A helical minibinder against an HxlR-type helix-turn-helix protein

We start with a 66-residue minibinder that lays two helices against its target, an HTH hxlR-type domain-containing protein from Methanomicrobiales.

The target sequence: MTKNTRKHPYHCPVEAAFDRIGGRWKASIIWIIGYGSIRYSKIKDTIPHITAHMLSLQLKSLEEDGLIIRTQYEEIPPRVEYCLTESGLALLPALSTLCDWAAIHYPDQIPAGYVKRNPGGEICSDVLQSCSSGANDQV

The starting design: SIELLERIIAQFDSRIEVLRERIEAAKAAGDPDNEQRIELLEDILEDAQIFRENVKRRLELARASQ

Predicted structure:
């Protein structure tokens, strides 16, 4: 999916939002990274049935949209982690509202084990030091 | 930015209050069909609290670096 919006102006703001977070995977990926700086492998392990190829495509799209930041740490072997930008963080309250709505109206369609949302990683210190620069992404 | 982070925290405070009220209302109804709904809402509340704390930590860092 191209990100060139000049050929395809959006009908309304909700369309623009869903172009960035819609589909099967993106909202869940944002939610998981909301716990803090998360390794690629932990994101993959947390989402059932996502392939490595599909996860890489989704992460690239989210990064291009300015919702996540990819950081590669120099160690052996190299470690890659992701965190939310301020724009990505700003989505979390809206996603929480959608989750609330779904839990009220479709509780029987939400699988047991939704609560496996803790990826068990080292999340707080990396976010506080490297990924929360905030203003790094500009126009 | 400090202002954006403060706004996100305020949004989570409102979300948490709404979630708590909905959980209490669902429990008070006494409908056994609400058990799964209550469990899901409690999980969403826990996530909202975690996310709020993470945004608060980012805000504290932003204030300290001024």
């Amino acid at each position: 999916m191209t990100k060139n919006t000049r050929k395809h102006p959006y009908h309304c703001p909700v369309e623009a939002a869903f172009d960035r977070i819609g589909g099967r995977w993106k909202a869940s990926i944002i939610w998981i990274i909301g716990y803090g700086s998360i390794r690629y492998s932990k994101i993959k392990d947390t989402i059932p049935h996502i392939t490595a190829h599909m996860l890489s495509l989704q992460l690239k799209s989210l990064e291009e949209d300015g919702l996540i930041i990819r950081t590669q740490y120099e160690e052996i072997p190299p470690r890659v982690e992701y965190c939310l930008t301020e724009s990505g963080l700003a989505l979390l309250p809206a996603l929480s509202t959608l989750c609330d709505w779904a839990a009220i109206h479709y509780p029987d369609q939400i699988p047991a084990g939704y609560v496996k949302r803790n990826p068990g990683g080292e999340i707080c210190s990396d976010v506080l030091q490297s990924c929360s620069s905030g203003a790094n992404d500009q126009v | 930015s400090i202002e954006l982070l403060e706004r996100i925290i305020a949004q989570f405070d409102s979300r948490i209050e709404v979630l708590r009220e909905r959980i209490e209302a669902a429990k008070a109804a006494g409908d056994p069909d609400n058990e799964q709904r209550i469990e899901l809402l409690e999980d969403i509340l826990e996530d909202a609290q975690i996310f709020r704390e993470n945004v608060k930590r980012r805000l504290e860092l932003a204030r300290a670096s001024q």

The binder's first helix follows the target from Glu86 to Ile104. Its second helix runs back alongside, from the target's Pro107 past Trp31 and Tyr35 to Leu128. The structures and binding outcomes we discuss are all predictions, with no affinity measurements behind them.

Our first mutant is F12M/E46Q. The binder's Phe12 rests against the target's Leu92 and Pro93, while Glu46 has no regular partner. Relative to the starting design, the pair is predicted to strongly disfavor complex formation. The mutant finds no reliable placement on the target, so we have no new contacts to interpret.

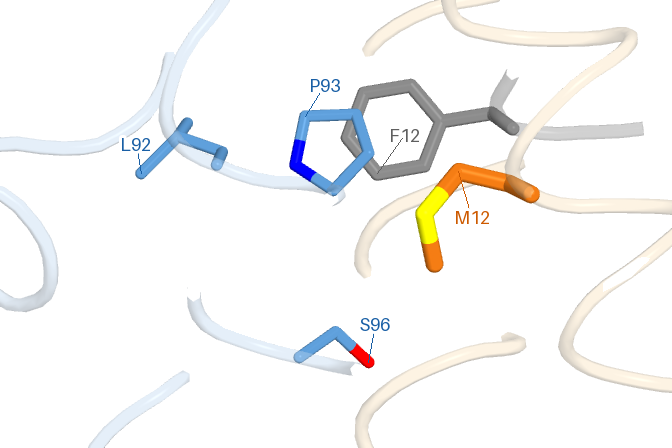
F12M beside target Leu92, Pro93 and Ser96, with the old side chain in gray, the new one in orange and target residues in blue. In every panel, a dashed line is a polar contact in that particular model; the discussion ignores those that don't recur across predictions.

Now take F12M alone, replacing that same ring on Leu92 and Pro93. Here, predicted binding suffers badly. Methionine keeps Leu92 but misses Pro93, and farther along the helix the binder's Arg15 loses its hydrogen bond to the Ser96 backbone and Arg22 its salt bridge to Asp100. A flexible chain probably seats this helix less well than a broad ring, which could also account for the previous result.

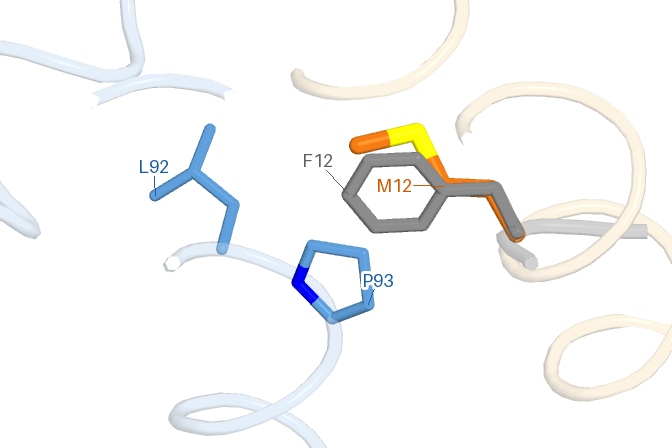
F12M with the target's Leu92 and Pro93.

Next comes F51K/R58I. The binder's Phe51 lies among the target's Trp31, Gly34, Tyr35 and Leu92; Arg58 hydrogen-bonds to the Leu84 backbone and touches Leu89 and Val127. The combination is likely a wash. Lysine gives up Tyr35 but bonds to the Trp31 backbone, and isoleucine keeps only the nonpolar contacts. The carbon portions of both may be adequate substitutes, or a gain may hide a loss.

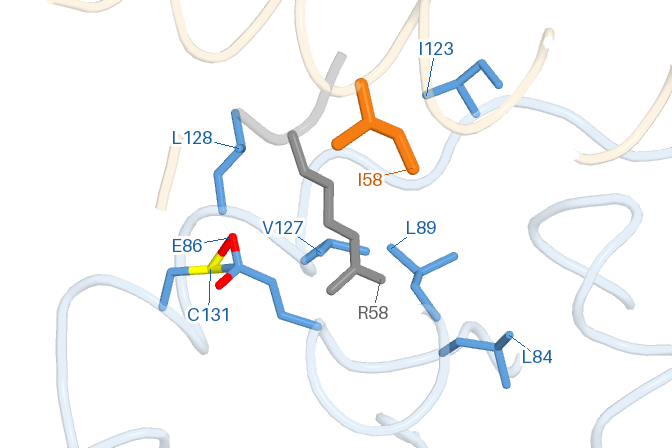
R58I near the target's Leu84, Leu89 and Val127.

L5D changes a binder leucine that only grazes the target's Glu86 and Leu89. The calculation suggests far poorer binding. No dependable pose emerges. Plausibly, aspartate is repelled by Glu86, or removing the leucine unsettles the binder's own helices.

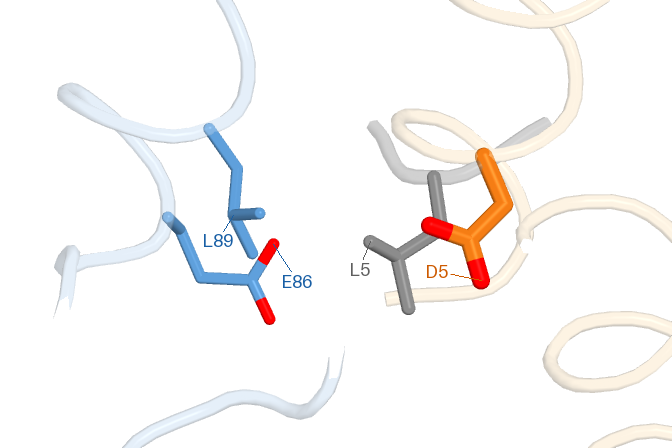
L5D beside the target's Glu86 and Leu89.

E46T/R58A alters the unpartnered Glu46 along with Arg58, the binder's link to the Leu84 backbone. Per the model, this probably impairs recognition severely. Thr46 stays unengaged, Ala58 touches only Leu128, and the binder shifts, pulling Phe12 off the target's Leu92. Position 58 may need more bulk than alanine offers, though threonine, a poor helix former, could share the blame.

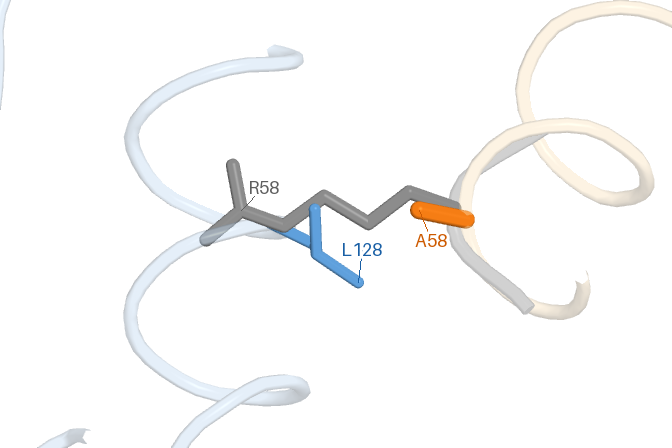
R58A and the target's Leu128, with the old binder overlaid on the new pose.

A62K replaces a binder alanine that makes no lasting contact. Relative to the starting design, it seems in the model to favor complex formation. Lys62 forms a salt bridge with the target's Glu86, so the likely benefit is a long, positive side chain reaching an acid that alanine could not. This mutant becomes the current lead.

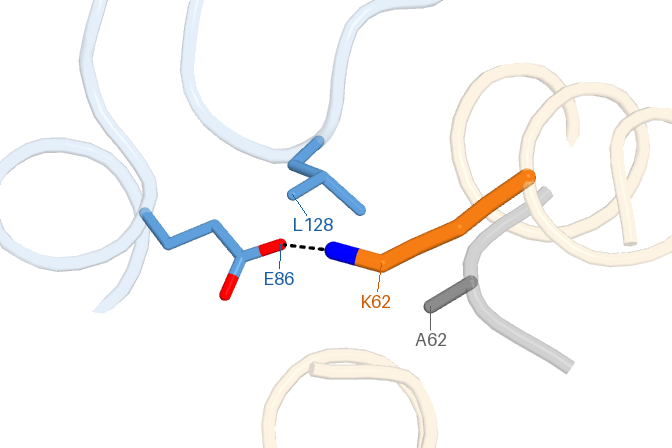
A62K with the target's Glu86 and Leu128.

On that background we try F12W/R58Y, changing the ring on Leu92 and Pro93 and the arginine on Leu84 and Leu89. Predicted binding is essentially unaffected. Tryptophan adds the target's Ser96, although the binder's Ile8 leaves Pro93. Tyrosine rests on Leu89 and Leu128 without the backbone hydrogen bond. These trades may cancel, and we keep the current lead.

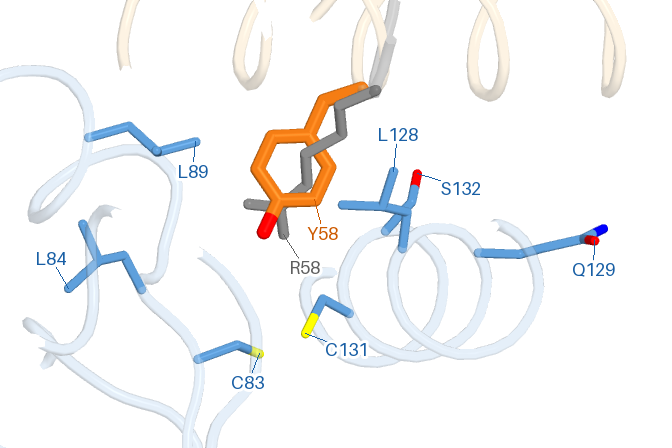
R58Y among the target's Leu84, Leu89 and Leu128.

F12W/A26F pairs the same replacement over Leu92 and Pro93 with a mutation at the binder's Ala26, which has no stable contact. This is likely an improvement. Trp12 again spans Leu92, Pro93 and Ser96, and Phe26 reaches the target's Ile104. Covering more nonpolar surface is a reasonable explanation, but neither mutation appears alone, so we cannot divide the credit. Both join Lys62 in the current lead.

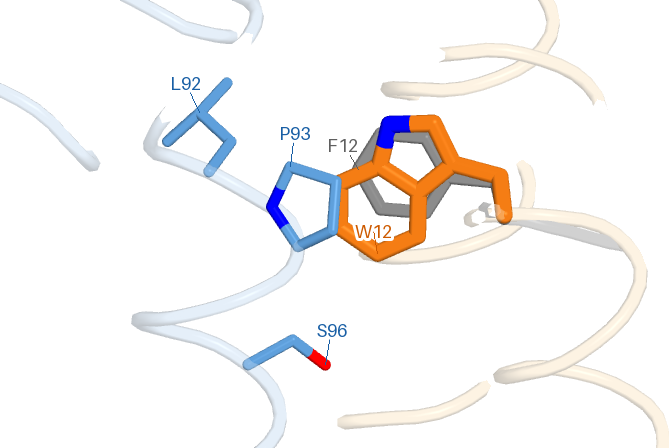
F12W over the target's Leu92, Pro93 and Ser96.

L4A/F51Y changes the binder's Leu4, which leans on Glu86, and Phe51, in the patch around Trp31. Modelling suggests much poorer binding. Tyrosine keeps the ring's contacts and adds a hydrogen bond to the Trp31 backbone. Ala4 still touches the target's Glu86, but Leu5 and Lys62 both let go of it. Lysine made a similar bond from position 51 without evident cost, so I suspect the shortened Leu4, without clearing the tyrosine.

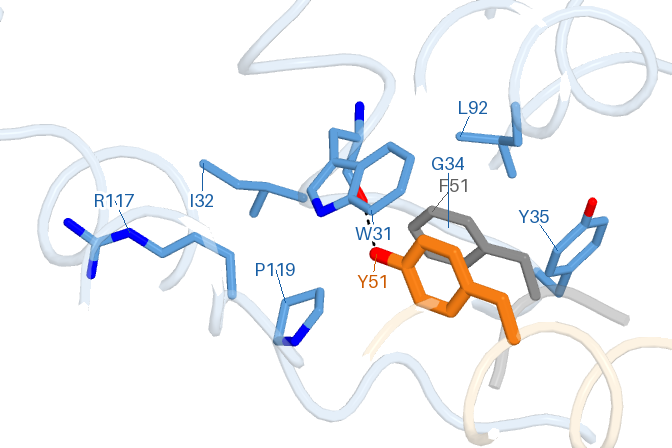
F51Y among the target's Trp31, Gly34, Tyr35 and Leu92.

With D43Q we turn to a binder aspartate that hydrogen-bonds to the Gly113 backbone and touches Val115 and Lys116. Per the model, the mutation probably leaves recognition intact. Glutamine bonds to the Val115 backbone instead and lies against Tyr114, apparently an even exchange along this target loop.

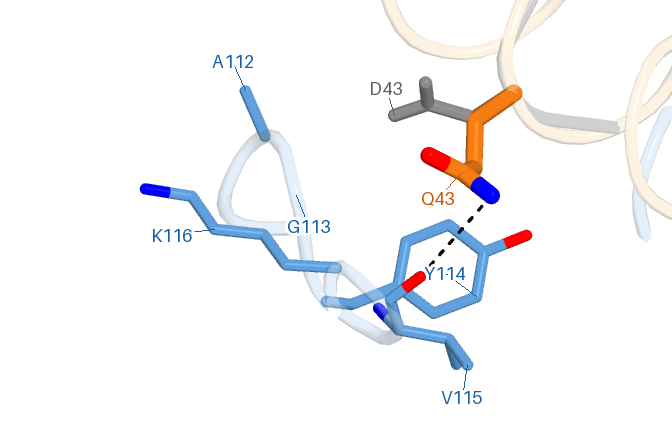
D43Q along the target's Gly113, Tyr114, Val115 and Lys116.

I44Q/L61A replaces the binder's Ile44, which sits on Cys99, and Leu61, which sits on Leu128. Relative to the current lead, the pair is expected to disfavor complex formation. Glutamine touches the target's Trp31 as well as Cys99, while alanine only brushes Leu128 and Cys131. The cost could come from a polar amide in nonpolar surroundings or from the lost leucine packing.

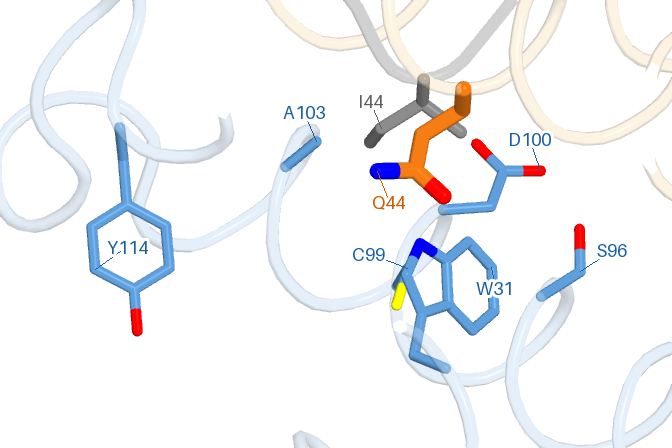
I44Q with the target's Trp31 and Cys99.

R37I replaces a binder arginine that hydrogen-bonds to the Ile104 backbone and lies against Ile104 and Pro107. In this case, computed binding suffers greatly. Isoleucine keeps only the packing on Ile104, and the binder moves, losing first-helix contacts as far away as Glu86. The arginine's reach and hydrogen bond probably hold the whole binder in register.

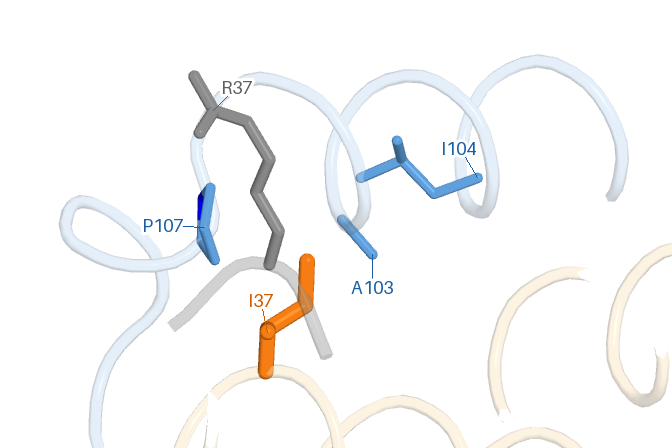
R37I beside the target's Ala103, Ile104 and Pro107.

R15T replaces the binder arginine that hydrogen-bonds to Ser96 and Thr97 and forms a salt bridge with Asp100. This is likely a setback. Threonine just skims the target's Pro93 and Ser96. Short and uncharged, it presumably cannot rebuild that polar network, and new second-helix contacts with Ile123 and Cys131 do not compensate.

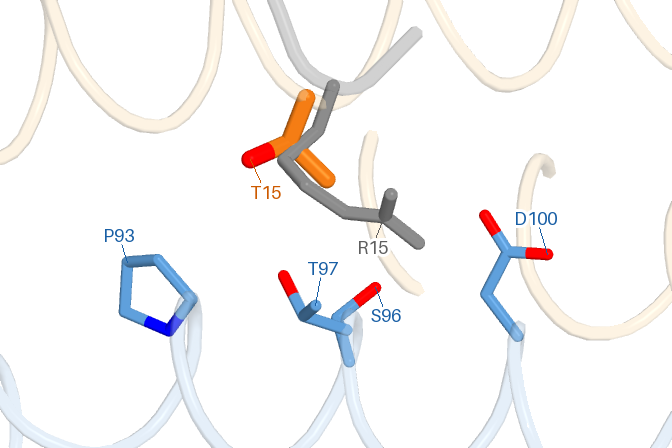
R15T facing the target's Pro93, Ser96, Thr97 and Asp100.

V55I adds a carbon to a binder valine that is marginally in contact with the target's Leu89. The calculation suggests poorer binding. Isoleucine does settle against Leu89, but the binder's Leu5 and Lys62 both lose Glu86. The extra bulk may wedge this end of the interface open, so that a local gain costs a salt bridge nearby.

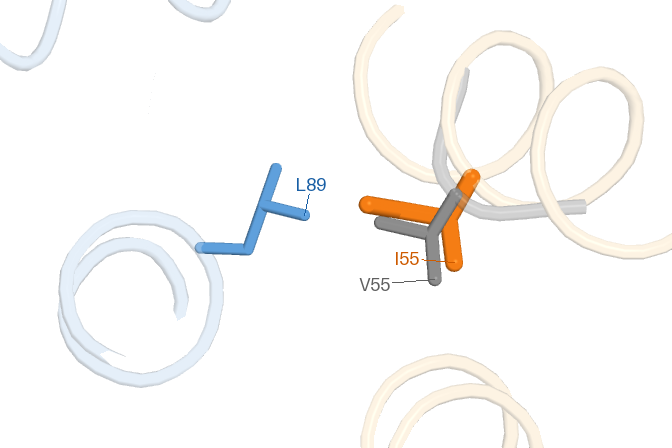
V55I next to the target's Leu89.

L61A/S65A again takes the binder's leucine off Leu128, now alongside a mutation at Ser65, which has no consistent partner. Per the model, recognition probably stays as it is. Neither alanine engages the target. Unless Ala65 is compensating, Leu61 is dispensable, which points to I44Q as the likelier problem in the earlier pair.

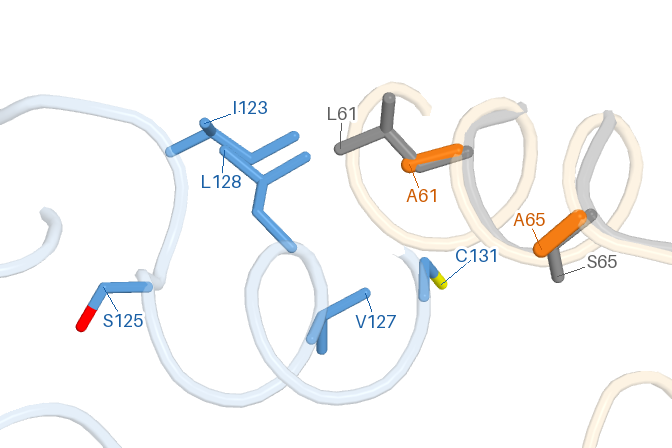
L61A/S65A near the target's Val127, Leu128 and Cys131.

D43M returns to the binder aspartate on Gly113, Val115 and Lys116. Relative to the current lead, it seems to leave predicted complex formation unchanged. Methionine makes no hydrogen bond and lies against the target's Ala112 and Lys116. With acid, amide and nonpolar side chains faring alike, this position appears permissive.

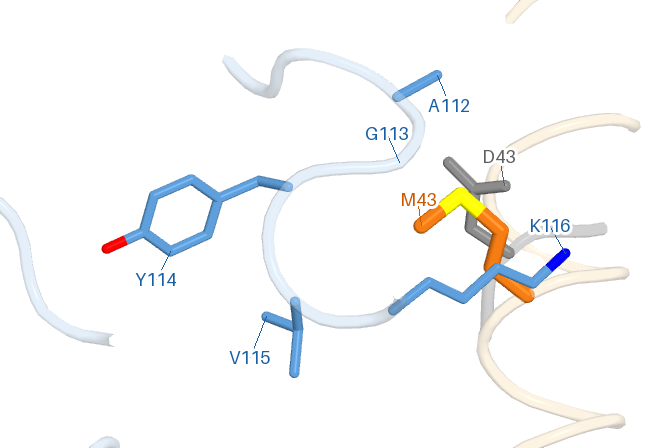
D43M along the target's loop from Ala112 to Lys116.

The best design overall is therefore F12W/A26F/A62K. It is predicted to bind far better than the starting design, and its modelled interface is a confident one.

Its sequence: SIELLERIIAQWDSRIEVLRERIEAFKAAGDPDNEQRIELLEDILEDAQIFRENVKRRLELKRASQ

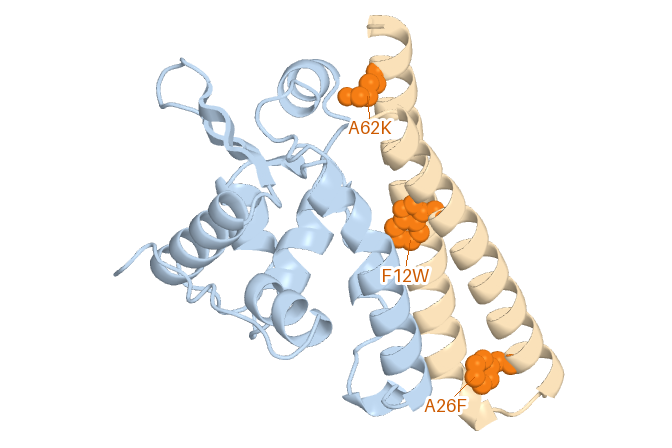
The final complex, with the target in pale blue, the binder in pale orange and side chains that differ from the start as orange spheres.

So what does this target want? The predictions favor an aromatic ring at binder position 12, over the target's Leu92 and Pro93, and lysine at 62, opposite Glu86. They favor arginine at 15, for Ser96, Thr97 and Asp100, and at 37, for the Ile104 backbone. Phe26 on Ile104 belongs in the design too, though its support comes only in company with Trp12.

More tentatively, they favor keeping leucine at binder position 4, isoleucine at 44 against Cys99, and substantial side chains at 51 and 58, facing Trp31 and Leu89. Positions 43, 61 and 65 look forgiving. They argue against aspartate at 5, methionine at 12, short replacements for the arginines at 15 and 37, and extra bulk at 55. Above all, they favor adding contacts without disturbing those already in place, particularly around the target's Glu86.